Researcher: The target is a bacterial DUF1488 domain-containing protein.

Target sequence: MNQSIQFPDREEWDEAEKRVLFPAIVDGLLVECMISADVIIKRYGKAYCPLELFRQHRWDLEEEFETVILSGRDDKFGRYSLPSDCSANK

Starting minibinder: SSEEDAYWLGVAEGKVLALRDVARFIERNPGAPAVAIALLEGLLADVEEDHAEFQAVVAGRPSVSIQAEETLRQFEFVRRLIQRLLEELRQ

The two are predicted to dock like this:
Amino acid sequence: MNQSIQFPDREEWDEAEKRVLFPAIVDGLLVECMISADVIIKRYGKAYCPLELFRQHRWDLEEEFETVILSGRDDKFGRYSLPSDCSANK
Amino acid sequence: SSEEDAYWLGVAEGKVLALRDVARFIERNPGAPAVAIALLEGLLADVEEDHAEFQAVVAGRPSVSIQAEETLRQFEFVRRLIQRLLEELRQ
Repeated sequence: MNQSIQFPDREEWDEAEKRVLFPAIVDGLLVECMISADVIIKRYGKAYCPLELFRQHRWDLEEEFETVILSGRDDKFGRYSLPSDCSANK
Repeated sequence: SSEEDAYWLGVAEGKVLALRDVARFIERNPGAPAVAIALLEGLLADVEEDHAEFQAVVAGRPSVSIQAEETLRQFEFVRRLIQRLLEELRQ
């Protein structure tokens, strides 16, 4: 059967690393997702702060993170991020 | 009770948040593995203590709710991740 993935309606700005942190619940397990300000701005423009841009586009981003989570490719800390969030992309 | 289950789920989810804080420390301080190990060992002890306490609570019940099962899995997930990180850092 398919995994149940839910995204609680909360998010947090990480000033030190310039990224948005937000939770997902994967078959009842709380995990962490993160997306850099650089990726958000590259995709959606520079008109607002990254956190507000994340909020405006949250639905699309959650859909994309479902794919990432289903691939099972978390980092060593058990966190999920987009493939485009590799530091090699400017 | 549903209140007790919600409490313990919150405890288990709190360990995920604590691990997030340790992960941020490790990212910002790659030259301080001894401090990272100490933080992870302390968090592991906290996780193991609360996990064992909740296992005892659940063992006294006639049945285990879905929320309690999720809580046990959450403790187990965090514990295993911390152990893996410690193995890596101690090399």

All structures and outcomes here are computed rather than measured.

Assuming a design with R73W and E88K, both in binder helix 3, were built, would it beat the starting one at binding the target?

Modeller: Probably not; it is predicted to fall far short. Binder Arg73 hydrogen-bonds to the backbone of target Asp27 and rests against Leu29, while binder Glu88 only grazes target Lys76. With both replaced, no reliable bound arrangement emerges, and neither mutation can be blamed alone. The start remains the incumbent.

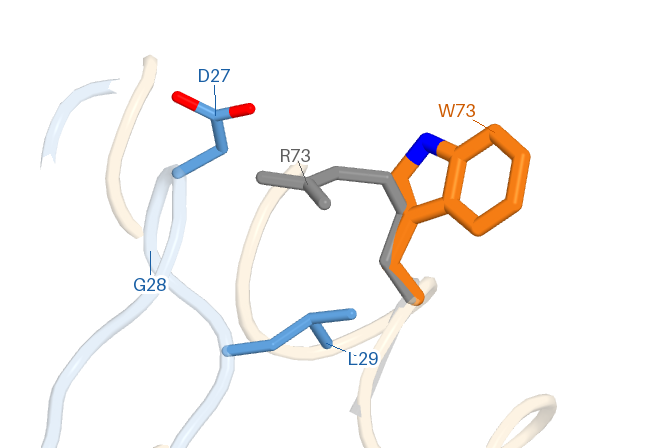
R73W overlaid on the earlier pose near target Asp27, Gly28 and Leu29, with the old side chain gray, the new one orange and target residues blue. Only one of the repeated predictions is pictured each time, with dashes for its possible hydrogen bonds; a bond that most other predictions lack is treated as absent in the text.

Researcher: Is a design with R20S in helix 1 and Q74V in helix 3 better, worse or the same?

Modeller: Far worse, by prediction. Binder Arg20 forms salt bridges with target Glu12 and Glu32, and binder Gln74 hydrogen-bonds to the backbone of target Leu30. Serine lacks the charge and valine's side chain cannot hydrogen-bond, so either loss could matter, but the new complex is too uncertain to interpret.

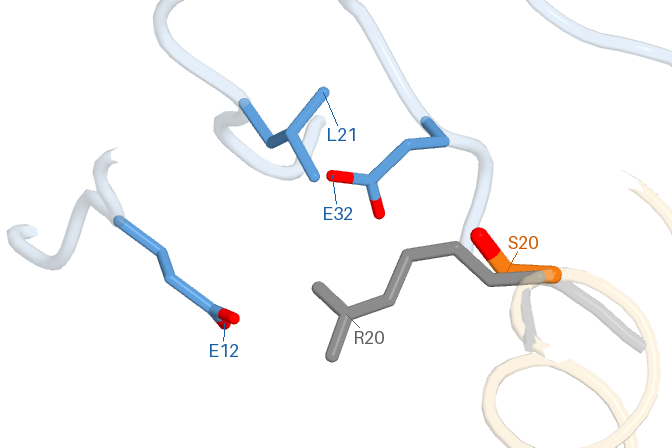
R20S overlaid on the earlier pose near target Glu12, Leu21 and Glu32.

Researcher: Imagine the incumbent with only V16W, in helix 1. How would its affinity compare?

Modeller: Predicted affinity is roughly unchanged. Binder Val16 touches target Leu30; tryptophan also reaches Val31 and Glu32 and hydrogen-bonds to the Leu30 backbone. Elsewhere, binder Arg84 gains bonds to target Asp74 and Asp75. The contacts don't explain why this brings no benefit, and valine stays.

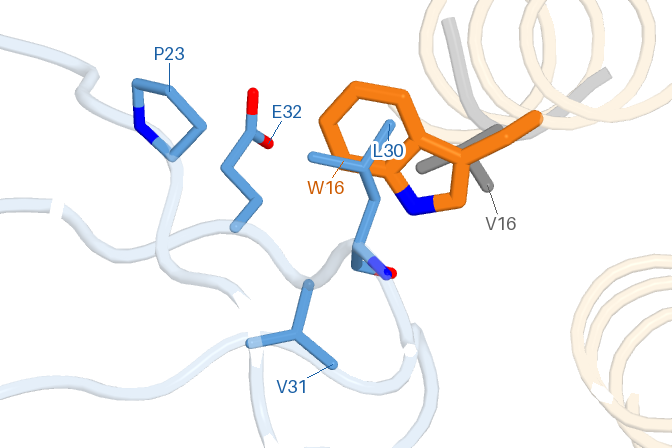
V16W beside target Pro23, Leu30, Val31 and Glu32.

Researcher: Is binding gained or reduced with L9R in helix 1 and E70Q in helix 3?

Modeller: Gained, in the prediction. Binder Gln70 keeps the glutamate's contact with target Gly28 and adds a hydrogen bond to the Asp27 backbone. Binder Arg9 brushes target Gly28, whereas leucine had no steady partner. Less negative charge near that aspartate may help, though the two effects aren't separated. This design becomes the incumbent.

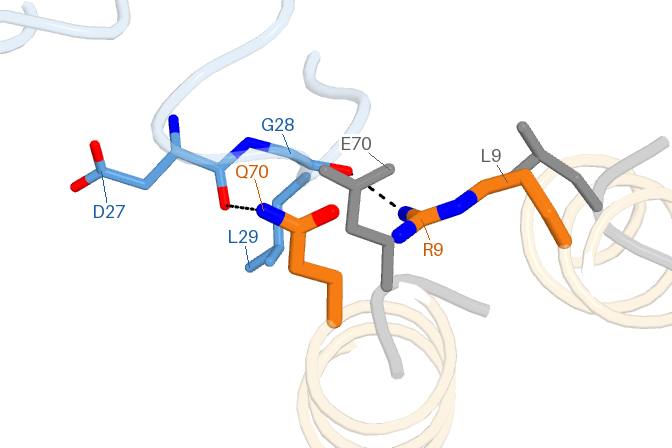
E70Q and L9R with target Asp27, Gly28 and Leu29.

Researcher: Does binding rise after A23L, in helix 1?

Modeller: No, it is predicted to fall. Leucine contacts target Phe77 just as alanine does, but binder Ile26 loses its hold on that ring, and binder Leu85 loses target Lys76. The larger side chain may push its neighbours away from the target, so alanine stays.

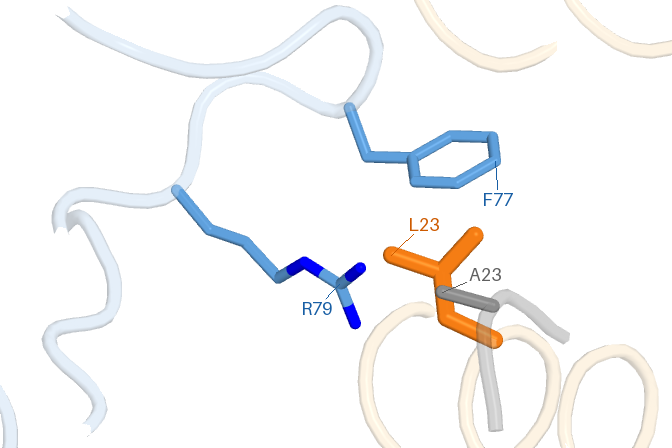
A23L beside target Phe77 and Arg79.

Researcher: Does V16T raise, lower or preserve binding?

Modeller: It preserves predicted binding. Threonine is shaped like valine but more polar, and only skims target Leu30. That lighter contact seems to cost little, and the incumbent stands.

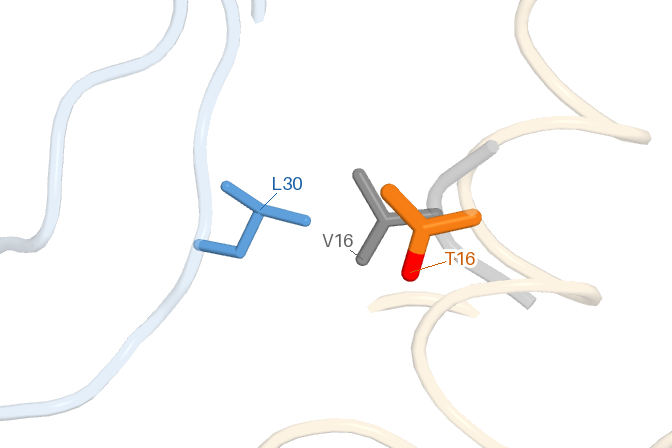
V16T beside target Leu30.

Researcher: If a design with R84W in helix 3 were built, would it beat the incumbent?

Modeller: Probably not; it is expected to bind far worse. Binder Arg84 hardly reaches target Lys76, yet the tryptophan design cannot be placed on the target with confidence. Such a faint contact doesn't explain the drop, although added bulk or lost charge could be involved.

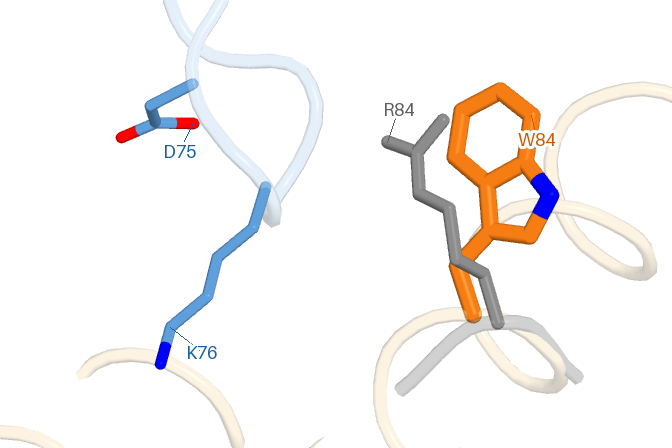
R84W overlaid on the earlier pose near target Asp75 and Lys76.

Researcher: Is V16F better than, worse than or the same as the incumbent?

Modeller: About the same, as modelled. Phenylalanine extends the contact from target Leu30 to Val31 and Glu32, much as tryptophan does. With threonine also coming out even, binder position 16 appears tolerant of size, with no reward for covering more of this strand. Valine is kept.

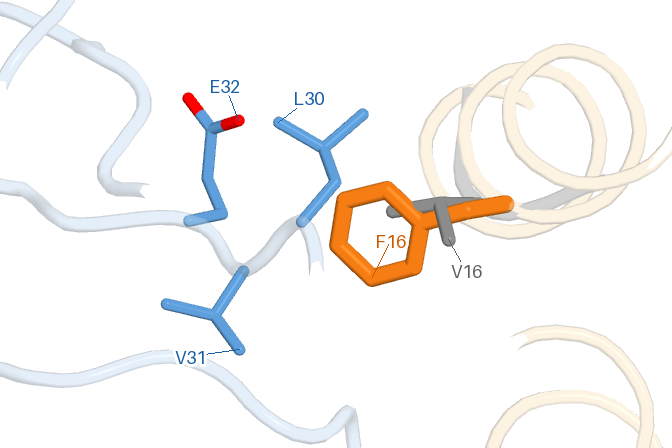
V16F beside target Leu30, Val31 and Glu32.

Researcher: Imagine changing only V64P, in a binder loop. How would affinity compare?

Modeller: Expected affinity is comparable. Neither valine nor proline makes steady contact with the target, and the loop apparently accommodates proline's restricted backbone. The mutation isn't carried forward.

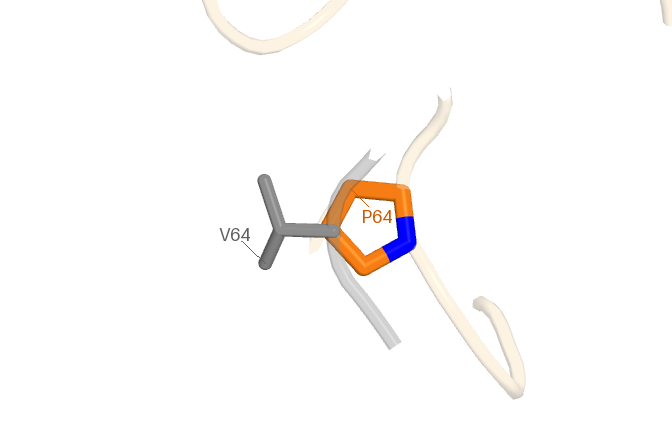
V64P, with no target residue close enough to draw.

Researcher: Is binding gained or reduced with Q74L?

Modeller: Greatly reduced, in the prediction. Binder Gln74 lies against the target strand at Leu29 and hydrogen-bonds to the Leu30 backbone. Leucine could offer nonpolar contact but has no amide for that bond, and it yields no dependable pose. The bond may help position helix 3, which would also fit the poor showing of the design containing Q74V.

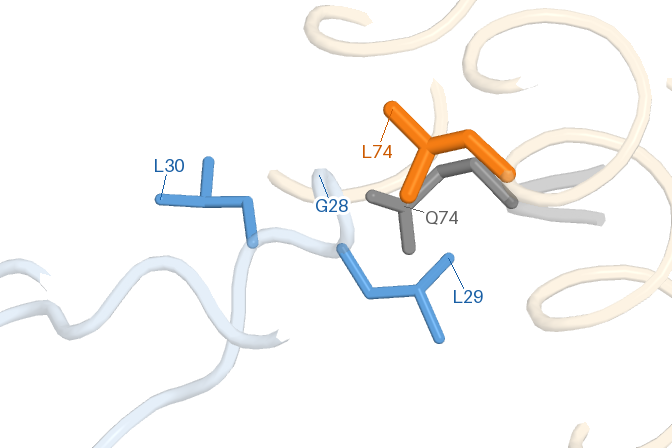
Q74L beside target Gly28, Leu29 and Leu30.

Researcher: Does binding rise after R20N?

Modeller: Yes, predicted binding rises. In the incumbent, binder Arg20 pairs with target Glu12 and leans on Glu32. Asparagine gives up the salt bridge but hydrogen-bonds to Glu32 while still nestling against it. Binder Arg24 also switches its salt bridge from target Asp14 to Glu32, so the shorter residue may let the two share that carboxylate. R20N joins the incumbent.

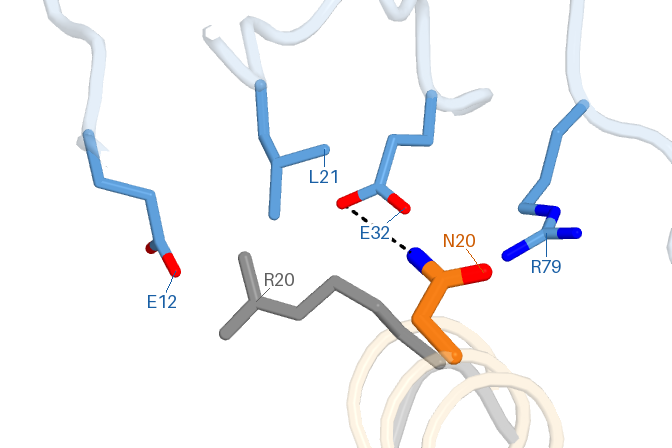
R20N among target Glu12, Leu21, Glu32 and Arg79.

Researcher: Do V16T and N20S together raise, lower or preserve binding?

Modeller: They lower computed binding. Binder Ser20 still hydrogen-bonds to target Glu32 but loses asparagine's packing, binder Arg24 moves from target Glu32 to Glu12, and binder Thr16 only skims target Leu30. Since V16T alone is neutral in the earlier incumbent, serine is the likelier cause, though it isn't isolated here. Neither is kept.

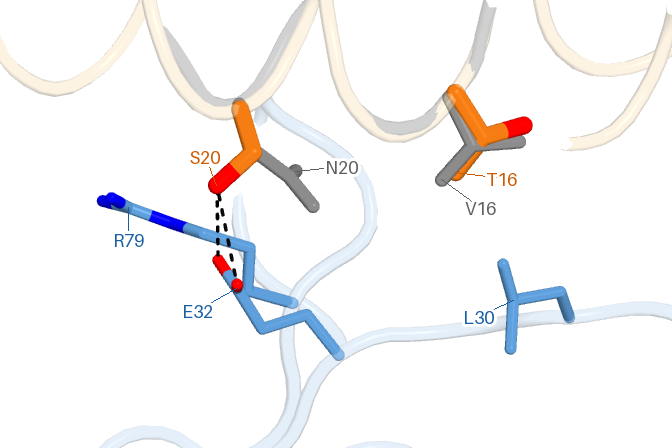
N20S and V16T with target Leu30, Glu32 and Arg79.

Researcher: Assuming R24M, in helix 1, were built, would it beat the incumbent?

Modeller: Probably not; its predicted binding falls short. Binder Arg24 lies across target Leu21 and forms the salt bridge with Glu32. Methionine is uncharged and makes only glancing contact with target Asp14, Arg19 and Leu21. This acidic patch seems to prefer a positive partner, so arginine stays.

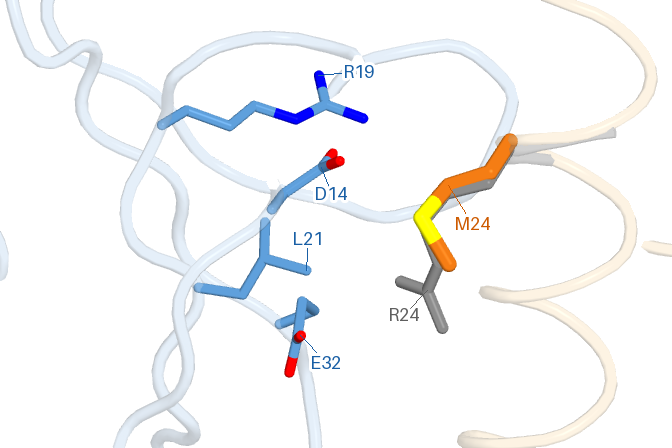
R24M among target Asp14, Arg19, Leu21 and Glu32.

Researcher: Is a design with R9W in helix 1 and L81N in helix 3 better, worse or the same?

Modeller: Far worse, as computed. Binder Trp9 settles against target Leu30, where arginine only brushed Ile25 and Gly28. Binder Leu81 lightly touches the target loop from Lys76 to Gly78, and asparagine retains just a trace of contact with Phe77 there. A polar group may suit that spot poorly, but these modest changes don't settle which mutation is responsible.

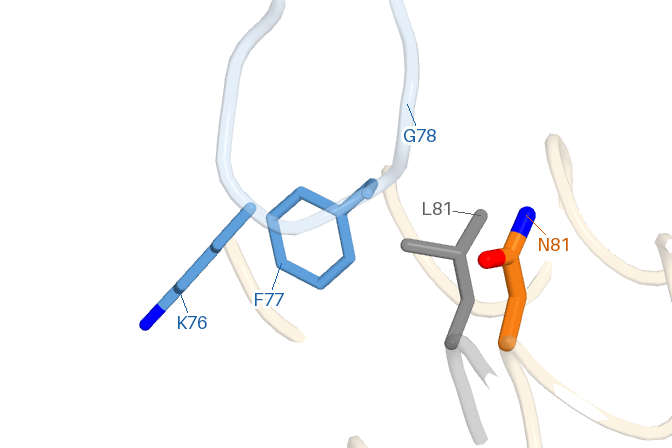
L81N beside target Lys76, Phe77 and Gly78.

Researcher: Imagine the incumbent with only E27Q, in helix 1. How would its affinity compare?

Modeller: Predicted affinity is much lower. Binder Glu27 forms salt bridges with target Arg19 and Arg79, despite sitting near the like-charged Glu17. Glutamine keeps only a hydrogen bond to Arg19, and binder Arg24 again trades target Glu32 for Glu12. Because glutamine is nearly the same size, the charge is probably what matters.

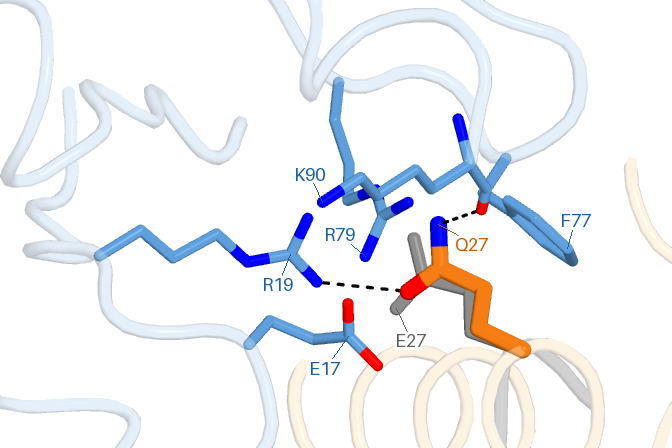
E27Q with target residues including Glu17, Arg19 and Arg79.

Researcher: Is binding gained or reduced with F77R, in the binder's helix 3?

Modeller: Gained, according to the prediction. The binder's Phe77 scarcely meets target Leu29 and Gly78. Arginine forms a salt bridge with target Asp74 and a hydrogen bond to the Gly78 backbone, suggesting that this loop rewards a long, positive side chain. Binder Leu81 also closes onto target Gly78, and binder Arg9 bonds to the backbone of target Gly28. The mutation is kept.

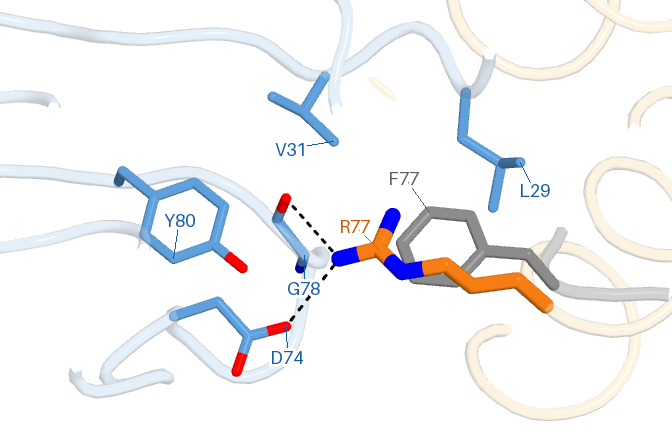
Binder F77R among target Leu29, Val31, Asp74, Gly78 and Tyr80.

Researcher: Which design is best overall?

Modeller: The one carrying L9R, R20N, E70Q and F77R. It is predicted to bind far better than the start, with a confidently modelled interface.

Final sequence: SSEEDAYWRGVAEGKVLALNDVARFIERNPGAPAVAIALLEGLLADVEEDHAEFQAVVAGRPSVSIQAEQTLRQFERVRRLIQRLLEELRQ

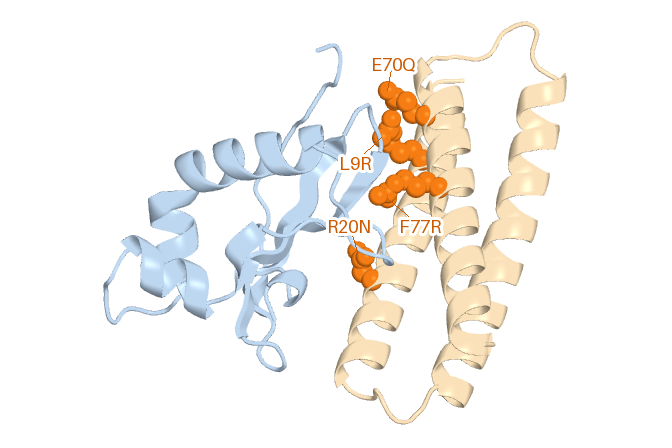
The final complex, with the target pale blue, the binder pale orange and side chains that differ from the start as orange spheres.

Researcher: What does this target want from a binder?

Modeller: Along binder helix 1, the predictions favor matched polar partners: a negative Glu27 for target Arg19 and Arg79, and a compact Asn20 with a positive Arg24 for target Glu32. Around target Phe77, they favor a small binder Ala23 accompanied by nonpolar Ile26, Leu81 and Leu85.

On helix 3, they favor side chains that hydrogen-bond to the target's backbone: binder Gln74 to target Leu30, and binder Arg77 to target Gly78, with a salt bridge to Asp74 as well. Binder Gln70 and Arg9, favored as a pair, reach the backbone of target Asp27 and Gly28.

Binder positions 16 and 64 tolerate the substitutions tried, without gain. The predictions argue against leucine at 23 or 74, removing the charge at 24 or 27, and tryptophan at 84, however lightly the original arginine touches the target.